# Designing a minibinder for an MmyB-like regulator

The target is the MmyB-like transcription regulator ligand binding domain-containing protein from Curtobacterium.

Target sequence: MPWDRTSDAAFDEQVGSLPDATIVIDRYLDIVAANPLAEALSGALTVGSNLARSMFLDPVLHVTVDDWEHHAAVTVAALRGEVRAHPADRRYVDVVGELMTRSSWFVGDWVRTPLAVPPTSVIAFEHPTVGALTLRFVRLRRPSDEYVFVMWTGANRASIVALHQLSRLISQTPTSTTS

Starting binder: KISEEEVGKKLFPFLEELIEKVGDMDDDELDDLVEELIEEFGLEPSEDVRKFIKKILKKIREEVRR

Predicted starting complex, target first:
Amino acid sequence: MPWDRTSDAAFDEQVGSLPDATIVIDRYLDIVAANPLAEALSGALTVGSNLARSMFLDPVLHVTVDDWEHHAAVTVAALRGEVRAHPADRRYVDVVGELMTRSSWFVGDWVRTPLAVPPTSVIAFEHPTVGALTLRFVRLRRPSDEYVFVMWTGANRASIVALHQLSRLISQTPTSTTS
Amino acid sequence: KISEEEVGKKLFPFLEELIEKVGDMDDDELDDLVEELIEEFGLEPSEDVRKFIKKILKKIREEVRR
């Protein structure tokens, strides 16, 4: 019998064909698809990770992301907005309940962050291989509206060059073999 | 036994109510609220659970008062 998970395989194929670093997230901020360039940008951009969990619980992101406090506030505003828009959806318990107990910063942001925080479209951070990156990103909502594609491009010439270097390194690095 | 993560998951549905209530509470009132929450959710009435819930409530209170 054919499996019922064909949408996940379709996302993997779609993002794998894109030249830019791309992930697909659901409304809970769980990553359901990521291409190799996105995974090379950060371990936080791997399938099975959650963007909010990574933002608040990954100490590497806290020290390497410039203006981390603003990006954290935007993440909380998005989650608060979703919880208010979907009061019967208990699946937010898994991400918000955990963060509430494991991150004092999350609790503080939840209490104080207004629902209408202006979103960001640029993120700057230190990459372990290619150095400083400043990336522009966009969020593209599919017609089904459950899933969002997030795509990163270089915001300046140095970052465009660094992304090309990273893409070349990925193409040259073999995956593990079993022979 | 119940983990800190499971306690957080039980508290989350009431988070907005807690934000509204705890700002005006003193420490004795918070202790009373902690006992009410333990009873409401059938949590183990251990000192670790009490400290954990109170830590969350104190953080909420601090942020509301800022």

None of these binders has been made or tested, so structures and outcomes alike are computed rather than measured.

## Step 1: Glu16→Phe/Arg66→Gln

Were the binder to take on Glu16→Phe/Arg66→Gln, the predicted result would be weaker binding. Its Glu16, in helix 1, forms salt bridges with target Arg80 and Arg84 and a hydrogen bond to Trp110, none of which phenylalanine can replace. Its terminal Arg66 rests against the like-charged target Arg112. The variant has no reliable placement on the target; losing Glu16 is a plausible cause, but the mutations are not separated.

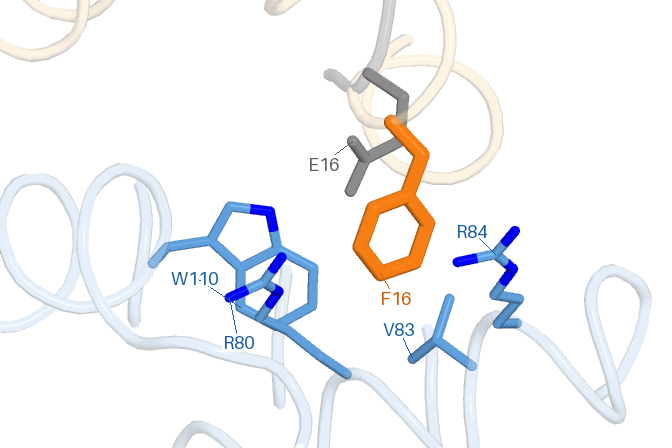
Glu16→Phe near target Arg80, Arg84 and Trp110, with the old side chain gray, the new one orange and target residues blue. Here and below, any dashes link polar atoms that lie close in one sampled model; the text counts only contacts that most of the models share.

## Step 2: Ile19→Tyr/Val64→Leu

The modelled interface after Ile19→Tyr/Val64→Leu is plausibly less stable. Binder Ile19, in helix 1, sits against target Val111, which Val64 grazes from helix 3. Both replacements are larger and might crowd that valine, but the complex is too uncertain to show it. The starting design remains the running best.

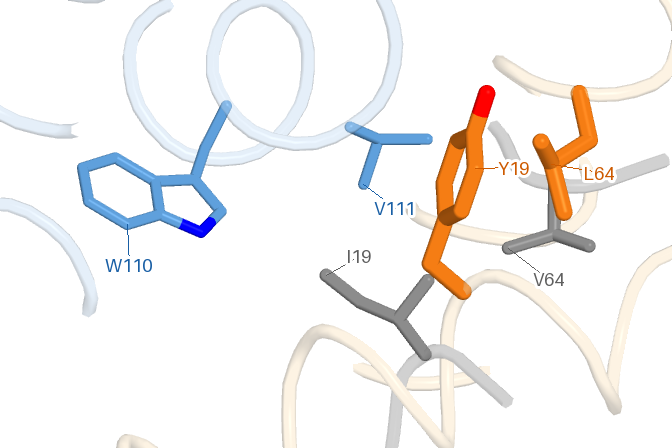
Ile19→Tyr/Val64→Leu beside target Trp110 and Val111.

## Step 3: Phe12→Ile

Introduced into the binder, Phe12→Ile gives a predicted affinity that is essentially conserved. The helix 1 phenylalanine covers a hydrophobic patch formed by target Val83, Tyr92, Val93, Val96 and Trp110. Isoleucine keeps Tyr92 and Val96 and trades the rest for Gly97 and Met100, while binder Val64 settles against target Val111. The new packing apparently offsets the old, and Phe12 stays.

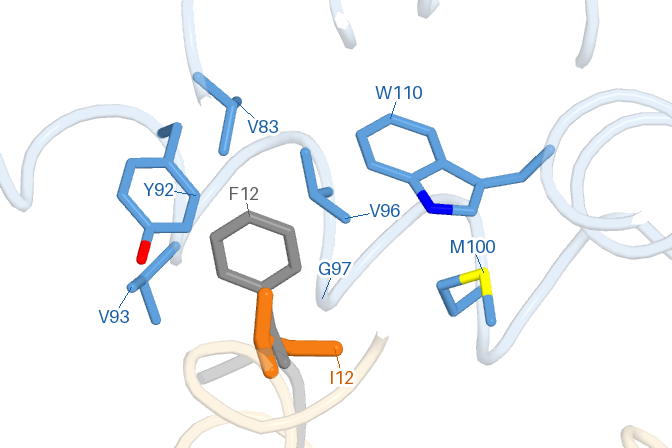
Phe12→Ile among target Val83, Tyr92, Val93, Val96, Gly97, Met100 and Trp110.

## Step 4: Arg66→Asp

Compared with the running best, Arg66→Asp is predicted to be about equivalent. It removes the positive side chain beside target Arg112, but the aspartate finds no lasting partner. Elsewhere, gains and losses seem to cancel: the backbone of binder Gly8 gains a hydrogen bond to target Thr101, for example, while binder Glu16 loses its bond to Trp110. The mutation is not kept.

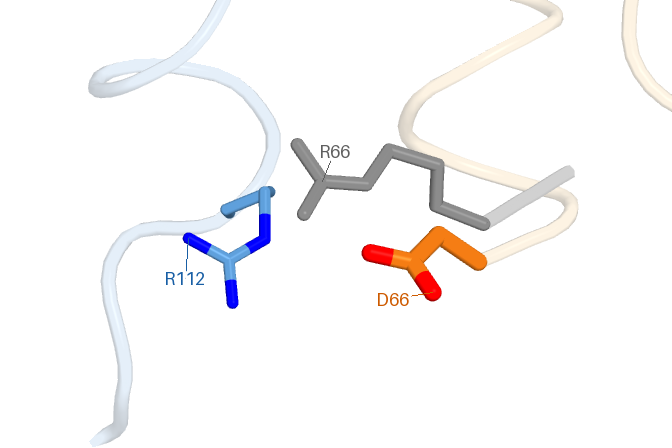
Arg66→Asp near target Arg112.

## Step 5: Glu4→Asn/Glu5→Ile

Swapped into the running best, Glu4→Asn/Glu5→Ile boosts predicted binding. Early in helix 1, binder Glu5 lies against target Glu98, pairing negative charges, and Glu4 only brushes target Thr101. Afterwards, Ile5 leans on Thr101 and Asn4 makes a backbone hydrogen bond with it. Less repulsion and closer contact could both help, though neither mutation can be credited alone. Both are carried forward.

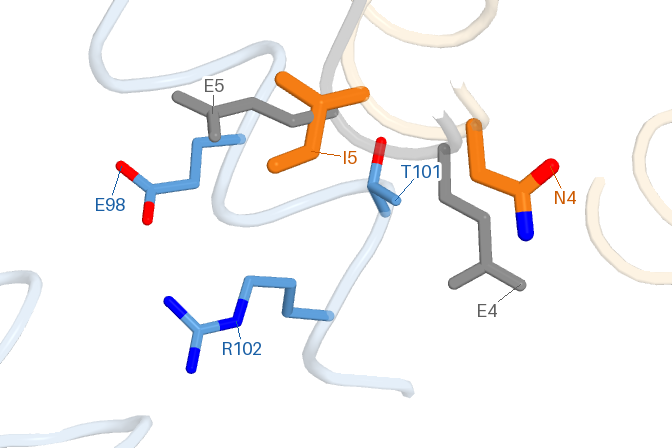
Glu4→Asn/Glu5→Ile near target Glu98, Thr101 and Arg102.

## Step 6: Lys9→Val/Lys59→Tyr

With Lys9→Val/Lys59→Tyr, the expected result would be a large loss of binding. Binder Lys9, in helix 1, lies along target Val93 and forms a salt bridge with Asp94, while Lys59, in helix 3, lies over target Ser104 and Val107. Valine cannot supply the salt bridge, and tyrosine puts a rigid ring in place of a flexible chain. No dependable complex emerges, and either mutation could be responsible. Both lysines stay.

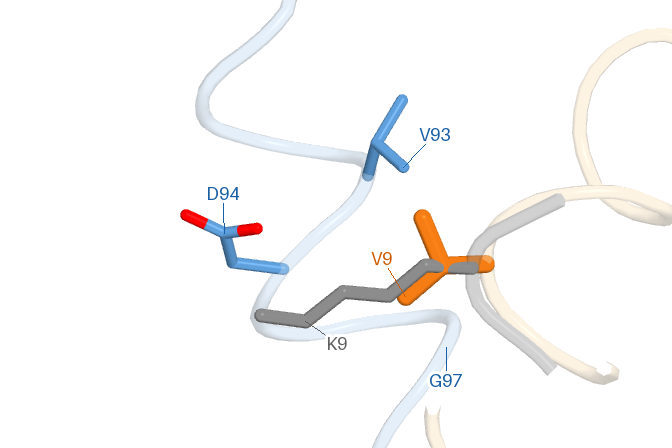
Lys9→Val near target Val93, Asp94 and Gly97.

## Step 7: Leu11→Gly

After Leu11→Gly, the predicted interface is plausibly far less stable. Binder Leu11 makes only glancing contact with target Met100, so its interface role does not explain why the variant lacks a convincing bound position. Glycine favors helices poorly and leaves a gap where leucine was, so the mutation may undermine helix 1 itself. Leu11 is retained.

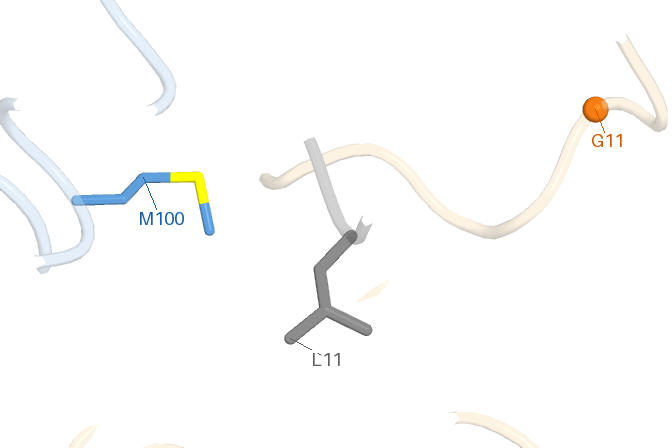
Leu11→Gly near target Met100, with the variant overlaid on the earlier design's pose.

## Step 8: Glu63→Asp

Placed in the binder, Glu63→Asp gives a computed affinity that is compromised. From helix 3, the glutamate lies against target Gly108, Val111 and Arg112, forming a salt bridge with the arginine. Aspartate keeps that bridge and adds a hydrogen bond to the Gly108 backbone, but no longer packs along Arg112. Binder Asn4 and Ile5 also lose hold of target Thr101, suggesting that the shorter side chain shifts the whole binder. Glu63 stays.

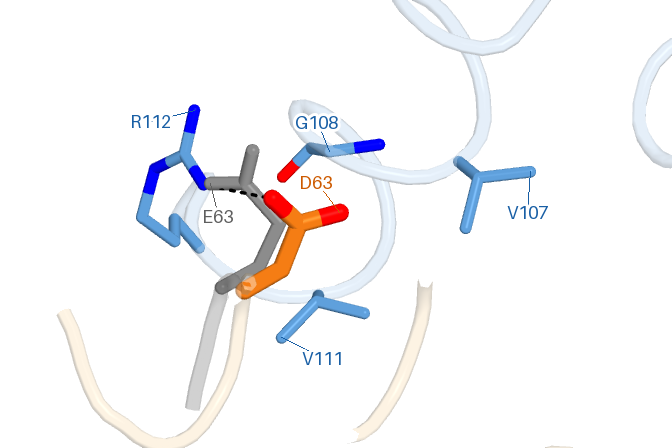
Glu63→Asp near target Val107, Gly108, Val111 and Arg112.

## Step 9: Leu15→Lys/Glu63→Trp

Against the running best, Leu15→Lys/Glu63→Trp is predicted to be far worse. Binder Leu15, in helix 1, nestles against target Met100 and Trp110, a nonpolar setting ill suited to lysine's charge. Tryptophan at binder position 63 adds bulk and cannot form the salt bridge with target Arg112. The binding arrangement becomes uncertain, leaving each mutation's share unknown, and neither is kept.

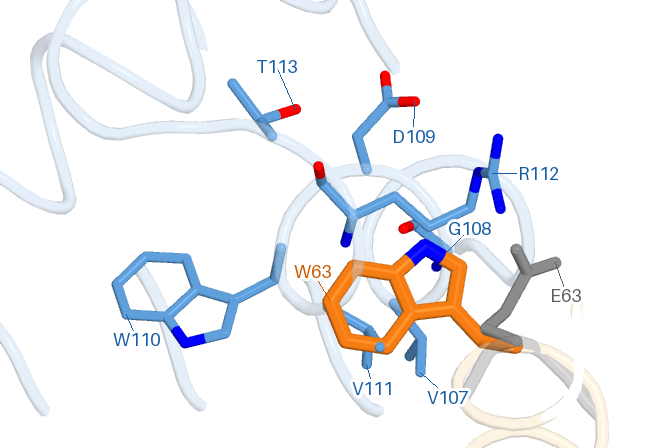
Glu63→Trp near target Gly108, Val111 and Arg112, with the variant overlaid on the earlier design's pose.

## Step 10: Glu63→Val

Swapped into the running best, Glu63→Val impairs modelled binding. Valine still touches target Gly108, Val111 and Arg112, but the salt bridge is gone, as is the hydrogen bond from binder Glu16 to target Trp110. Together with step 8, this suggests that the position needs both glutamate's charge and its length, and glutamate remains.

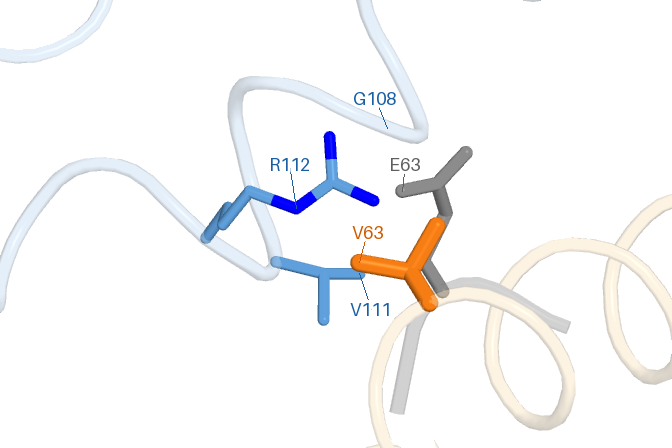
Glu63→Val beside target Gly108, Val111 and Arg112.

## Step 11: Leu15→Met

Were the binder to adopt Leu15→Met, the prediction would be little change in binding. Methionine meets target Met100 and Trp110 just as leucine does. Similar in size and also hydrophobic, it seems to fill the space equally well, and the running best is unchanged.

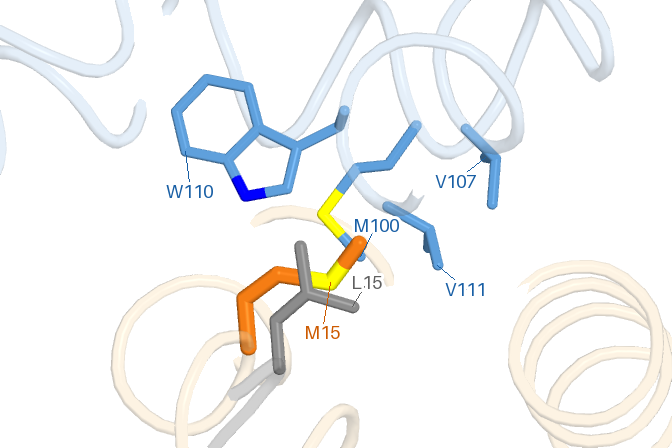
Leu15→Met near target Met100, Val107, Trp110 and Val111.

## Step 12: Gly8→Met

The computed interface after Gly8→Met is plausibly more stable. Lacking a side chain, binder Gly8 only skims target Gly97, Met100 and Thr101. Methionine reaches from helix 1 onto Gly97 and Met100, probably filling the space between the facing glycines, and it may also steady the helix. The gain comes even though binder Asn4 loses its hydrogen bond to Thr101 and binder Phe12 its contact with Met100. Met8 is carried forward.

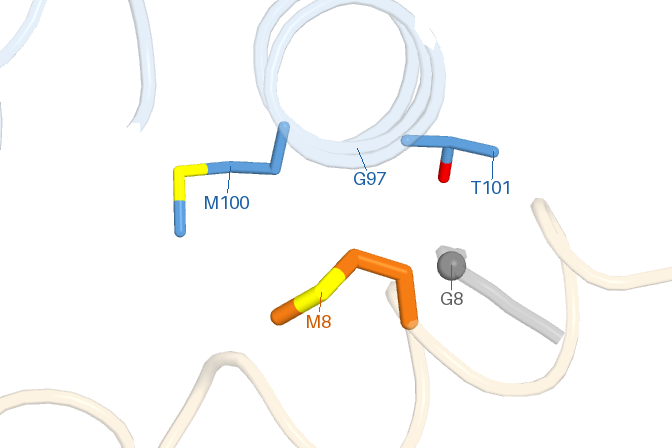
Gly8→Met beside target Gly97, Met100 and Thr101.

## Step 13: Leu15→Ala

Introduced into the binder, Leu15→Ala lowers the predicted affinity. Leucine rests on target Met100 and Trp110, whereas alanine loses the first and scarcely reaches the second. Since alanine suits helices well, the missing hydrophobic bulk is the likelier explanation. The mutation is dropped.

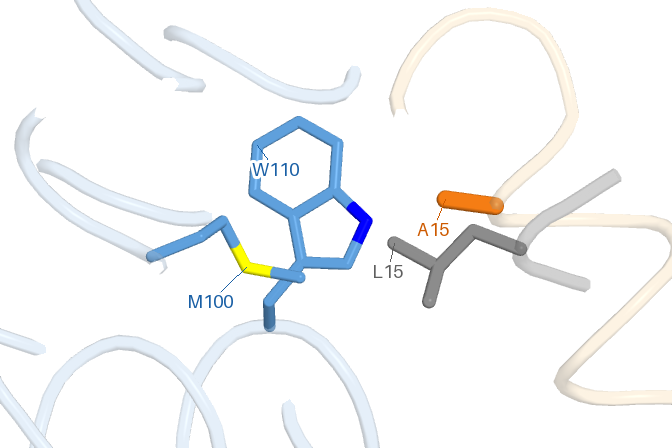
Leu15→Ala near target Met100 and Trp110.

## Step 14: Lys9→Phe

Relative to the running best, Lys9→Phe is predicted to be much worse. The lysine offers a nonpolar stem to target Val93 and a positive tip to Asp94. Phenylalanine is bulkier and uncharged, and the variant cannot be placed on the target with confidence. As in step 6, losing the salt bridge is a plausible cause, this time without another mutation to cloud the result. Lys9 stays.

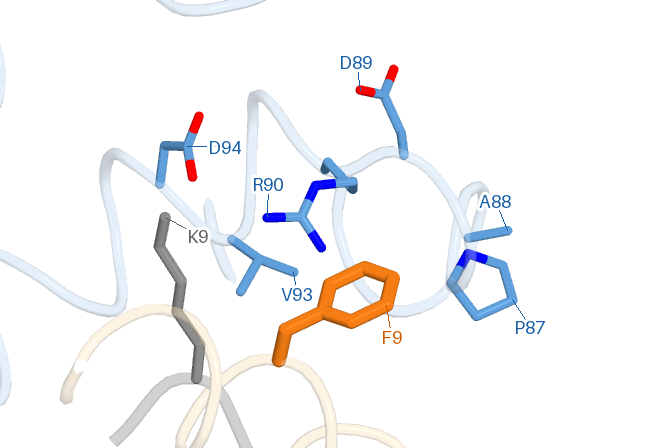
Lys9→Phe near target Arg90, Val93 and Asp94.

## Step 15: Leu15→Ile

Swapped into the running best, Leu15→Ile strengthens predicted binding. Isoleucine has the same partners as leucine, target Met100 and Trp110, but binder Phe12 now regains its contact with Met100. Branching closer to the backbone may let these neighbors fit together more snugly, a matter of shape rather than size. Ile15 is carried forward.

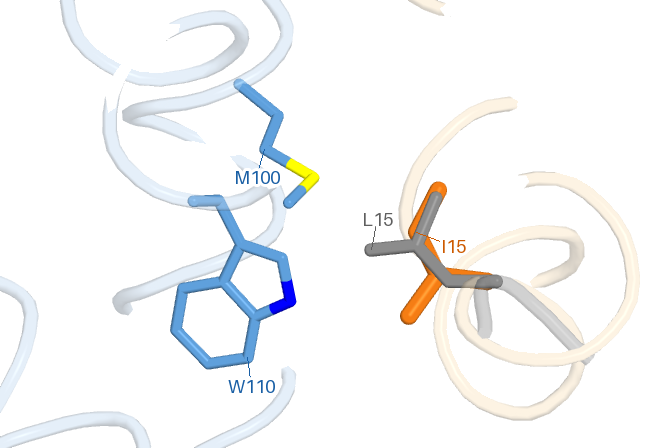
Leu15→Ile beside target Met100 and Trp110.

## Step 16: Phe41→Leu/Lys59→Gln

With Phe41→Leu/Lys59→Gln, the expected result would be about the same binding. Binder position 41, in helix 2, has no persistent target contact with either side chain. Binder Lys59 lies over target Ser104 and Val107 and hydrogen-bonds to Ser104; glutamine keeps that packing and bonds to the serine's backbone. A positive charge seems dispensable here, at least in this pairing. Neither mutation is kept.

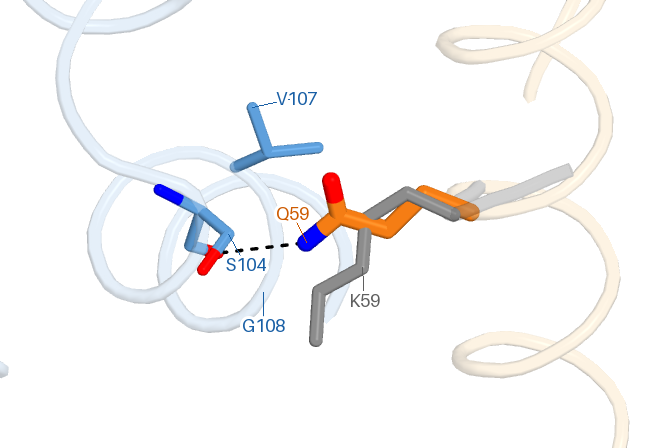
Lys59→Gln near target Ser104, Val107 and Gly108.

## What this target wants from a binder

The best design overall comes from step 15 and carries Glu4→Asn/Glu5→Ile/Gly8→Met/Leu15→Ile. It has a confidently modelled interface and is predicted to bind far better than the starting design.

Final binder: KISNIEVMKKLFPFIEELIEKVGDMDDDELDDLVEELIEEFGLEPSEDVRKFIKKILKKIREEVRR

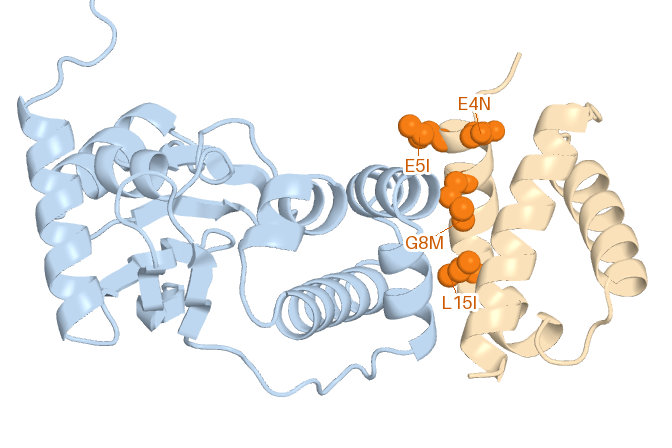
The final complex, with the target pale blue, the binder pale orange and side chains that differ from the start as orange spheres.

The predictions favor a hydrophobic stripe along binder helix 1, laid against the target's helices. Ile5 meets target Glu98 and Thr101, Met8 covers Gly97 and Met100, and Phe12 spans Val83, Val93, Val96, Met100 and Trp110, although isoleucine serves about as well there. Binder position 15 needs a sizeable nonpolar side chain against Met100 and Trp110, with isoleucine ahead of leucine or methionine and alanine behind. Ile19 extends the stripe to target Val111.

Around that stripe, the predictions favor keeping binder Lys9 paired with target Asp94, Glu16 with Arg80 and Trp110, and Glu63 with Arg112, though Glu16 is only ever changed alongside another residue. Helix 3 also sets Phe52 against target Thr101 and Ile60 against Val111, and a long polar side chain at position 59 suits Ser104 and Val107.

The predictions argue against replacing the salt-bridging residues with hydrophobic ones, shortening Glu63, or putting glycine at binder position 11. More tentatively, since the evidence comes from paired mutations, they discourage a negative charge facing target Glu98 and extra bulk around target Val111.